The target is a DUF4399 domain-containing protein from Methylibium: MSYRFALFLVSAVALSACVSKPPPGGNTPPSAAQGVYFIEPVDGSTVSSPVKVKFGLKGMTVRPAGELAEGTGHHHLLIDTAGPGQGNVIPADGSHLHFGKGQTETEVQLAPGSHVLKMQFADGLHQSYGEAMSASVRITVR

The starting antibody Fv, numbered sequentially along each chain, is: VH: QITLKESGPTLVKPTQTLTLTCTVSGFSLKDFLFNWIRQPPGKALEWLGVISRSGGARYNAAFMSRLTITKDNSKNQVVLTMNNMDPVDTATYYCARLEVEDGPIIFDYWGQGTLVTVSS VL: DIQMTQSPSSLSASVGDRVTITCKASQDNYDYLAWYQQKPGKAPKLLIYDADKRHTGVPDRFSGSGYGTDFTFTISSLQPEDIATYFCQQYFNFAYTFGQGTKLEIK

Predicted complex (target, then binder):
Amino acid sequence: MSYRFALFLVSAVALSACVSKPPPGGNTPPSAAQGVYFIEPVDGSTVSSPVKVKFGLKGMTVRPAGELAEGTGHHHLLIDTAGPGQGNVIPADGSHLHFGKGQTETEVQLAPGSHVLKMQFADGLHQSYGEAMSASVRITVR
Amino acid sequence: QITLKESGPTLVKPTQTLTLTCTVSGFSLKDFLFNWIRQPPGKALEWLGVISRSGGARYNAAFMSRLTITKDNSKNQVVLTMNNMDPVDTATYYCARLEVEDGPIIFDYWGQGTLVTVSS
Amino acid sequence: DIQMTQSPSSLSASVGDRVTITCKASQDNYDYLAWYQQKPGKAPKLLIYDADKRHTGVPDRFSGSGYGTDFTFTISSLQPEDIATYFCQQYFNFAYTFGQGTKLEIK
């Protein structure tokens, strides 16, 4: 087995090199000033289905899928799953919902019981920005 | 009728810079992403890079030090520039269209390809 | 990078035969797998995407299956015009990689 150098090219130089300096190998890791959060629902709350979900964002800009400008992306909602890590394309299925048109809110049908909702930000190729651009809430659906 | 056409064929000498132009018709360049992919004789395809609708580009790490992809929406052209060519870079070069909104990341339309030969 | 290992590297079959080609991903690839046909001197043509979905205009004899790491491409009844090289492509992980291909010939 040979050593394989993974495509983890990390360059968090978010500045002077405008649109002409593409990130090496994949998306740029988030800075400490960047993040996502649930506006709705509140962690630990009891809610009815359909569950209203509102996405909060700081330090980046929501743009539709297919755009690769620095500091941009779109939301994904993960239901009872951690999803793939940074640089991987987020699946599109019943547990991984895409908001590729730049939507910042949605309603989801969930069965009664406990659920973990995870918000995951991804770049214009649906590649996860990883845990630094994710947030989770646990809710109870009645 | 959607078409993509690469310029060429092209002969370059080692150390020279390759420039290829992909001209599209039948759709608006600005609405899609475009990729350059090459195939060395008798070998697997290699993905080189992509340029997005907004003009941002990403490159395969193996080529990024010498590769630039740009576009001109008004001319319906995508341009590949690859520095410091070597005989191992001899291949057929393709441009390919990518749609990514909510669909798979697949190359639905390809140019016919253009042969690039690197020899002294 | 996800490595795509394709087998067999070449295959001879008769018209009417069922042909099966496999592709293995070095890590979980979900269903982000496409199959292409490439005839000599021509650009690749997309046949199957998302492991099992037929692209528009592709004949019913072409099909795909698989999830995770193991993927299969099938031609149910080989036709003379199916002589080509077939290869898979993953698009789950950046630097989208291709299998090395299977050259299909008619006996």
């Amino acid at each position: 087995m040979s050593y394989r150098f993974a495509l983890f090219l990390v360059s968090a130089v978010a500045l002077s090199a405008c649109v002409s300096k593409p990130p090496p190998g994949g998306n740029t890791p988030p800075s400490a000033a960047q993040g996502v959060y649930f506006i709705e629902p509140v962690d630990g709350s009891t809610v009815s289905s359909p569950v209203k979900v509102k996405f909060g964002l700081k330090g980046m800009t929501v743009r539709p899928a297919g755009e690769l400008a620095e500091g941009t992306g779109h939301h994904h909602l993960l239901i009872d799953t951690a999803g793939p890590g940074q640089g991987n394309v987020i699946p599109a299925d019943g547990s991984h919902l895409h908001f590729g048109k730049g939507q910042t809110e949605t309603e989801v049908q969930l069965a009664p019981g406990s659920h973990v909702l995870k918000m995951q930000f991804a770049d214009g190729l649906h590649q996860s920005y990883g845990e630094a651009m994710s947030a989770s809430v646990r809710i109870t659906v009645r | 009728q959607i078409t993509l056409k690469e310029s060429g064929p092209t002969l370059v000498k080692p150390t020279q810079t390759l420039t290829l132009t992909c001209t599209v018709s039948g759709f608006s360049l600005k609405d899609f992403l475009f990729n350059w992919i090459r195939q060395p004789p008798g070998k697997a395809l290699e993905w080189l890079g992509v340029i997005s609708r907004s003009g941002g580009a990403r490159y395969n790490a193996a080529f990024m030090s010498r590769l630039t992809i740009t576009k001109d929406n008004s001319k319906n052209q995508v341009v590949l520039t690859m520095n410091n060519m070597d005989p191992v870079d001899t291949a057929t070069y393709y441009c390919a269209r990518l749609e990514v909104e909510d669909g798979p990341i697949i190359f639905d339309y390809w140019g016919q390809g253009t042969l690039v030969t690197v020899s002294s | 990078d996800i490595q795509m290992t394709q087998s067999p590297s070449s295959l001879s079959a008769s018209v009417g035969d069922r042909v099966t080609i496999t592709c293995k991903a070095s890590q979980d690839n979900y269903d982000y797998l496409a199959w292409y046909q490439q005839k000599p001197g021509k650009a690749p043509k997309l046949l199957i995407y998302d492991a099992d979905k037929r692209h528009t205009g592709v004949p019913d004899r072409f099909s795909g299956s698989g999830y995770g790491t193991d993927f299969t491409f099938t031609i149910s009844s080989l036709q003379p015009e199916d002589i080509a090289t077939y290869f898979c492509q993953q698009y789950f992980n950046f630097a989208y990689t291709f299998g090395q291909g299977t050259k299909l010939e008619i006996k």

All structures and binding effects described here are computed predictions, not measurements.

What follows from changing VH leucine 33 to isoleucine and VH serine 54 to arginine, where the old residues rest against target Gly66 and Glu67, respectively? Predicted affinity is lower, so the starting design remains the baseline. VH Ile33 still meets Gly66. VH Arg54 forms a salt bridge with Glu67 but also lies near target Arg63, whose like charge may offset the gain.

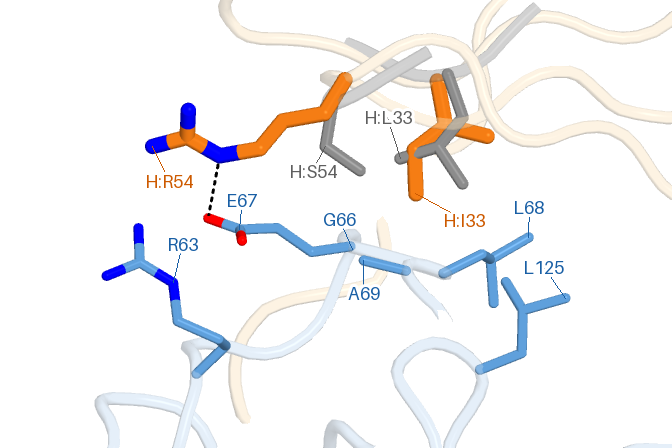
VH serine 54 to arginine and leucine 33 to isoleucine, with old side chains gray, new ones orange, and target residues including Arg63, Gly66 and Glu67 blue. The close-ups each come from a single predicted structure, whose polar contacts are dashed; a bond that most other predictions lack is treated as absent in the text.

VH Arg58 contacts target Gly26, Asn27 and Leu68 and bonds to Asp123 and Gln127, while VL Phe94 lies against target Gly25, Leu125 and Gln127. What comes of changing VH arginine 58 to valine and VL phenylalanine 94 to serine? The design is less likely to bind, by the model, and is dropped. The pose shifts, with VH Val58 reaching only Leu68 and VL Ser94 hydrogen bonding to Gln127. The smaller residues probably cannot replace the lost salt bridge and aromatic packing.

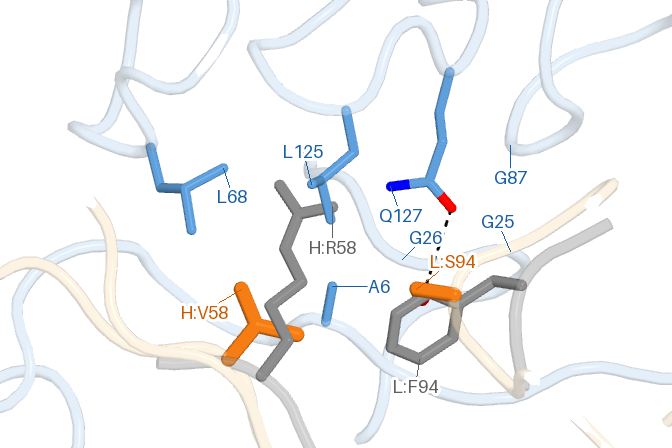
VH arginine 58 to valine and VL phenylalanine 94 to serine, near target Leu68, Leu125 and Gln127.

VH Ile105 touches target Val89 and Leu125, and VL Phe92 touches target Pro84 and Asn88 while bonding backbone to backbone with Val89. How do VH isoleucine 105 to asparagine and VL phenylalanine 92 to tyrosine fare? Predicted affinity is about the same, and the baseline stays. VL Tyr92 preserves the old contacts, while VH Asn105 makes a hydrogen bond to the target's Leu125 backbone that may compensate for lost packing.

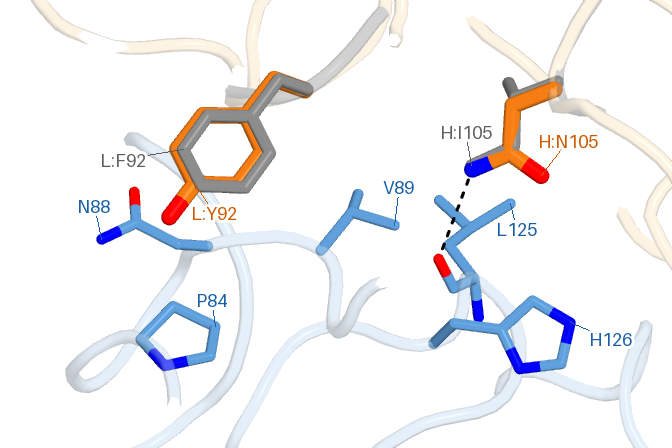
VL phenylalanine 92 to tyrosine and VH isoleucine 105 to asparagine, near target Asn88, Val89 and Leu125.

VH Ser52 sits against target Glu67 and Leu68, whereas VH Pro104 has no lasting contact. What about VH serine 52 to glycine with VH proline 104 to arginine? Predicted affinity is much higher, and both changes enter the baseline. VH Gly52 only grazes target Gly66 and Leu68, as VH Arg104 does target His126. Nearby, however, VH Leu33 reaches Leu68, VH Ser54 trades packing on Glu67 for a hydrogen bond, and the VH Gly103 backbone bonds to target His98. Removing a side chain may let CDR-H2 settle, and removing proline may free CDR-H3, but the two effects are not separated.

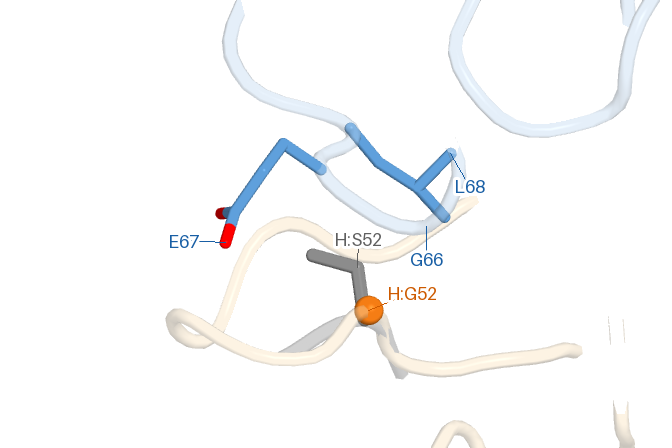
VH serine 52 to glycine, beside target Gly66, Glu67 and Leu68.

VH Leu33 now lies against target Gly66 and Leu68, which VH Gly52 skims. What happens with VH leucine 33 to glutamine and VH glycine 52 to serine? By the model, this design is much less likely to bind, and it is set aside. The new residues hydrogen bond to the Gly66 and Leu68 backbones, and VH Arg53 gains a salt bridge to target Glu67, yet the pose moves and VH Ser54 loses its bond. This suggests that close fit matters more here than added polar bonds.

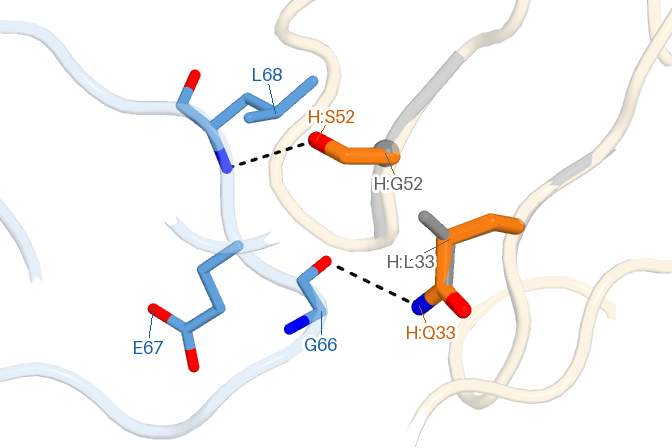
VH leucine 33 to glutamine and glycine 52 to serine near target Gly66 and Leu68, with the old binder overlaid on the new pose.

VH Ile105 and VL Tyr32 both touch target Val89, and the tyrosine also meets target Pro91 and bonds to the Ile90 backbone. What is the effect of VH isoleucine 105 to asparagine with VL tyrosine 32 to serine? Predicted affinity is essentially unchanged, and neither change is kept. VL Ser32 hardly reaches Pro91, while VH Asn105 again bonds to the target's Leu125 backbone. Either that bond compensates or the lost contacts contribute little.

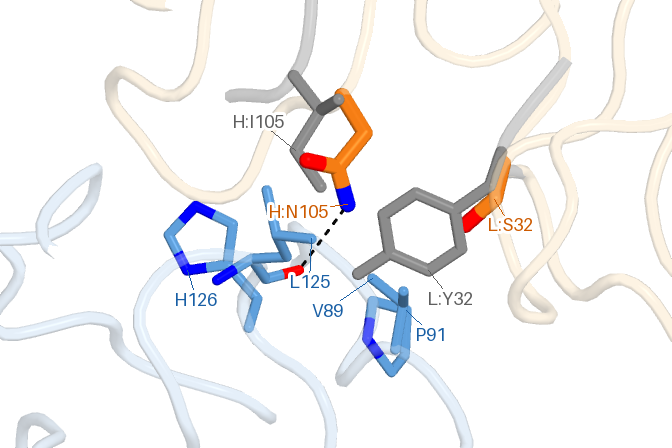
VH isoleucine 105 to asparagine and VL tyrosine 32 to serine near target Val89, Pro91 and Leu125, with the old binder overlaid on the new pose.

In CDR-H2, VH Ser54 bonds to target Glu67 and VH Gly56 brushes target Leu68. How does the design respond to VH serine 54 to lysine and VH glycine 56 to valine? It is about as likely to bind, by the model, so the baseline holds. VH Lys54 lies along Glu67 and VH Val56 meets target Leu68 and Ala69, plausibly an even trade of a hydrogen bond for packing.

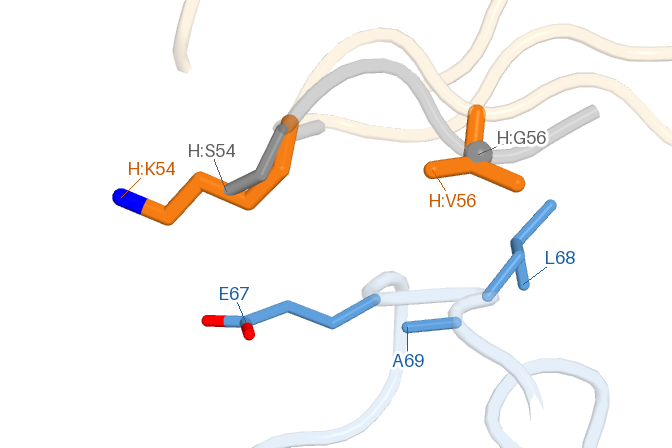
VH serine 54 to lysine and glycine 56 to valine, beside target Glu67, Leu68 and Ala69.

What results from VH isoleucine 105 to tyrosine and VL tyrosine 30 to lysine, replacing residues that touch target Val89 and Pro91, respectively? The design has lower predicted affinity and is not kept. VH Tyr105 meets target Leu125 instead, and VL Lys30 finds no stable partner. Although VL gains hydrogen bonds elsewhere, VH Leu33, Ser54 and Gly103 lose their recently acquired contacts. The bulky ring may displace VH, or the lost Pro91 contact may matter.

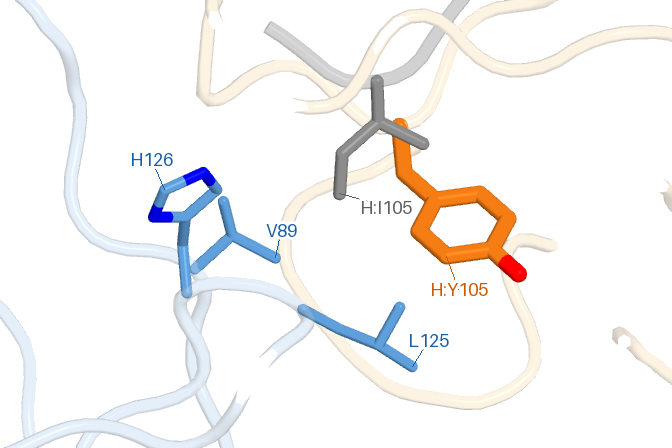
VH isoleucine 105 to tyrosine, near target Val89, Leu125 and His126.

VH Leu33 contacts target Gly66 and Leu68, and the VH Gly103 backbone bonds to target His98. Where do VH leucine 33 to asparagine and VH glycine 103 to isoleucine lead? Binding is less likely, by the model, and the baseline stands. VH Ile103 nestles against target Ala92, His98 and His126. VH Asn33 bonds to the Gly66 backbone but gives up Leu68, while VH Arg53 loses its bonds to target Ala65 and Gly66. Disturbing that loop probably outweighs the new packing.

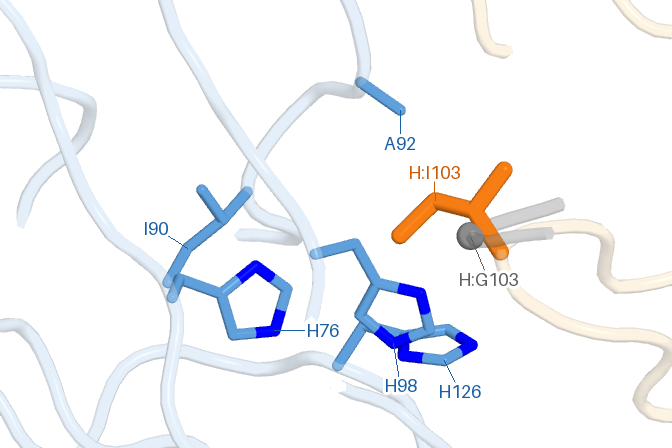
VH glycine 103 to isoleucine, near target Ala92, His98 and His126.

VL Asp31 has no regular partner, while VL Phe92 contacts target Pro84, Asn88 and the Val89 backbone. What do VL aspartate 31 to tyrosine and VL phenylalanine 92 to tyrosine do? Predicted affinity is higher, making this the baseline. VL Tyr31 lies against target Pro91 and bonds to the Ala92 backbone. VL Tyr92 touches target Asn88 and Val89 with its backbone bond intact, and VH Met64 reaches target Pro24. VL Tyr31 is the likelier contributor, since aromatic rings pair well with proline and VL Tyr92 appears earlier in a design with no net gain.

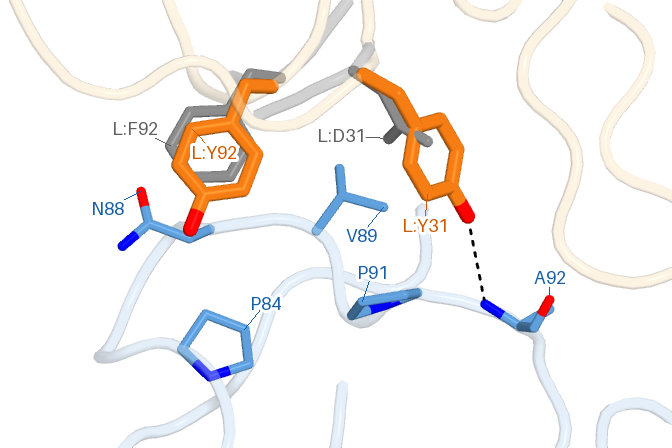
VL phenylalanine 92 to tyrosine and aspartate 31 to tyrosine, beside target Asn88, Val89, Pro91 and Ala92.

VH Arg53 bonds to the backbones of target Ala65 and Gly66, and VH Ile105 now touches target Val89 and His126. What if the changes are VH arginine 53 to leucine and VH isoleucine 105 to proline? Predicted affinity is far lower, and both are discarded. VH Leu53 holds Gly66, but its side chain cannot hydrogen bond to Ala65. VH Pro105 scarcely reaches Val89, and VH Leu33 and Met64 lose target Leu68 and Pro24. Weakening two loops together may explain the size of the drop.

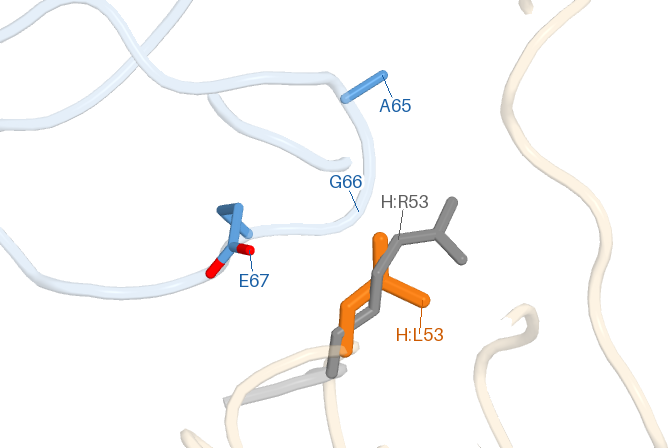
VH arginine 53 to leucine, beside target Ala65, Gly66 and Glu67.

How does VH isoleucine 105 to proline, at that same contact with target Val89 and His126, combine with VL tyrosine 30 to serine, at the contact with target Pro91? The model makes this design less likely to bind, leaving the baseline in place. VH Pro105 retains only Val89, and VL Ser30 loses contact. The pose shifts, and VH Arg58 leaves target Leu68 for Asp123. Proline's constrained backbone, the missing ring or both could be responsible.

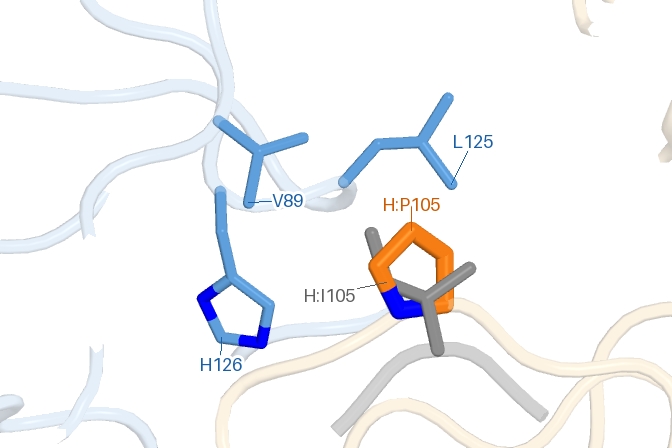
VH isoleucine 105 to proline, near target Val89, Leu125 and His126.

Target Leu68 is grazed by VH Gly56 and held by VH Arg58 through packing and a bond to its backbone. What follows from VH glycine 56 to leucine and VH arginine 58 to leucine? Predicted affinity is lower, so neither carries forward. Both leucines touch Leu68, and VH Leu56 adds target Ala69, but the arginine's bond disappears, as does that from VH Ser54 to target Glu67. Nonpolar contact seems an incomplete substitute for the arginine.

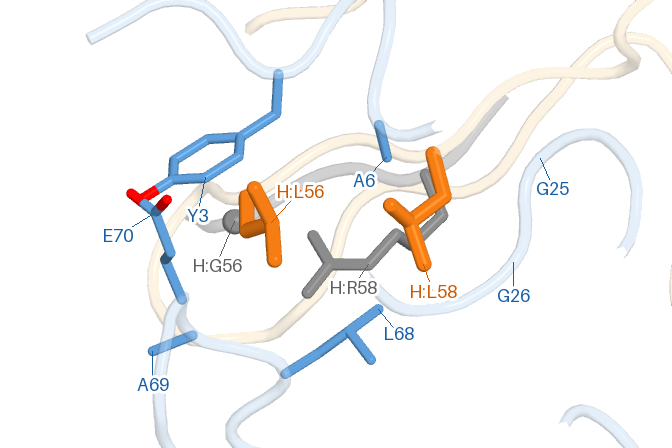
VH arginine 58 to leucine and glycine 56 to leucine, near target Gly26, Leu68 and Ala69.

VH Gly103 bonds to target His98, and VL Tyr92 engages target Asn88 and Val89. What comes of VH glycine 103 to threonine and VL tyrosine 92 to histidine? Predicted affinity stays roughly level, and the baseline is retained. VH Thr103 rests on target Ala92 and His98, while the VH Asp102 backbone takes over the hydrogen bond. VL His92 keeps the tyrosine's contacts, suggesting that several kinds of ring serve there.

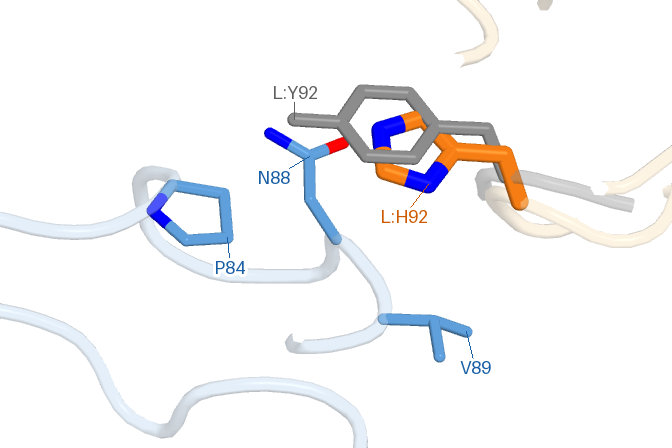
VL tyrosine 92 to histidine, beside target Pro84, Asn88 and Val89.

Neither VH Glu101 in CDR-H3 nor VL Asp52 in CDR-L2 consistently touches the target in the baseline. What happens with VH glutamate 101 to glycine and VL aspartate 52 to threonine? The design is more likely to bind, by the model, and becomes the baseline. VH Gly101 takes over a backbone bond to target His126 from VH Val100, which gains contact with target Gly66. VH Asp102 meets target His98 and bonds to the target's Gly100 backbone. VL Thr52 still has no partner, so a more flexible CDR-H3 is the likelier explanation, though neither change is tested alone.

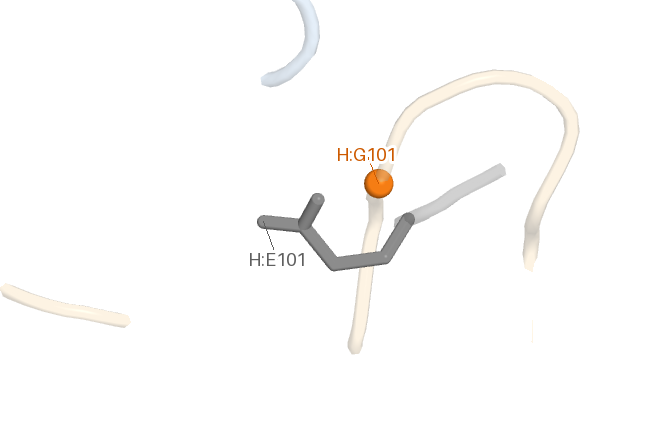
VH glutamate 101 to glycine, with no target residue near enough to draw.

VH Tyr59 brushes target Gly25, while VL Tyr92 touches target Asn88 and Val89 and bonds to the latter's backbone. How do VH tyrosine 59 to glutamine and VL tyrosine 92 to proline fare? Predicted affinity is lower, and the changes are dropped. VH Gln59 keeps the faint contact, but VL Pro92 only skims target Val89 and Gln127. VH Ile105 loses Val89, and VH Arg58 moves from target Leu68 to Asn27 and Asp123. Proline lacks both an aromatic ring and a backbone NH, which probably explains the lost packing and bond at VL position 92.

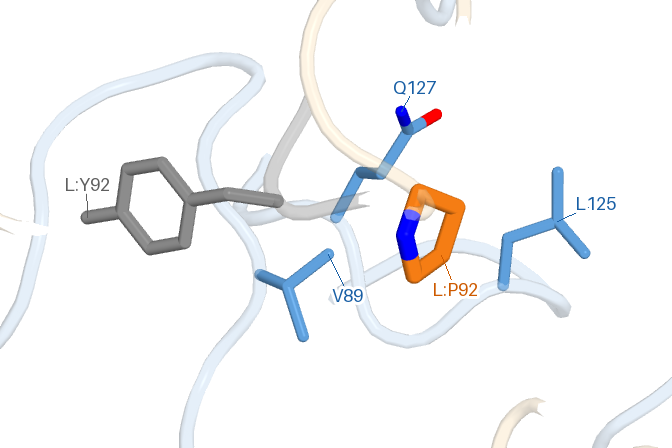
VL tyrosine 92 to proline near target Val89, Leu125 and Gln127, with the old binder overlaid on the new pose.

The best design overall is: VH: QITLKESGPTLVKPTQTLTLTCTVSGFSLKDFLFNWIRQPPGKALEWLGVIGRSGGARYNAAFMSRLTITKDNSKNQVVLTMNNMDPVDTATYYCARLEVGDGRIIFDYWGQGTLVTVSS VL: DIQMTQSPSSLSASVGDRVTITCKASQDNYYYLAWYQQKPGKAPKLLIYDATKRHTGVPDRFSGSGYGTDFTFTISSLQPEDIATYFCQQYYNFAYTFGQGTKLEIK

It carries VH Gly52, Gly101 and Arg104 with VL Tyr31, Thr52 and Tyr92. Its predicted affinity is much higher than the starting design's, and its interface is modelled with confidence.

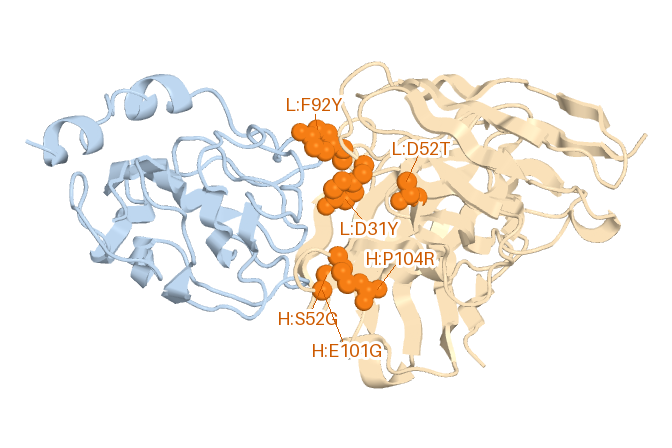
The final complex, with the target pale blue, the binder pale orange and side chains that differ from the start as orange spheres.

Against the target loop from Ala65 to Leu68, the predictions favor leucine at VH 33, glycine at VH 52, and hydrogen bonding arginines at VH 53 and 58. Near target His98 and His126, they favor a flexible CDR-H3 that bonds through its backbone, with glycine at VH 101 and isoleucine or asparagine at VH 105. Along target Asn88 to Ala92, they favor tyrosines at VL 30 and 31 and an aromatic residue at VL 92 that preserves the backbone bond to target Val89, while VL Phe94 covers target Leu125 and Gln127. Because changes come in pairs, these individual preferences remain inferences. On the same footing, the predictions argue against polar replacements at VH 33, nonpolar ones at VH 53 or 58, and proline at VH 105 or VL 92.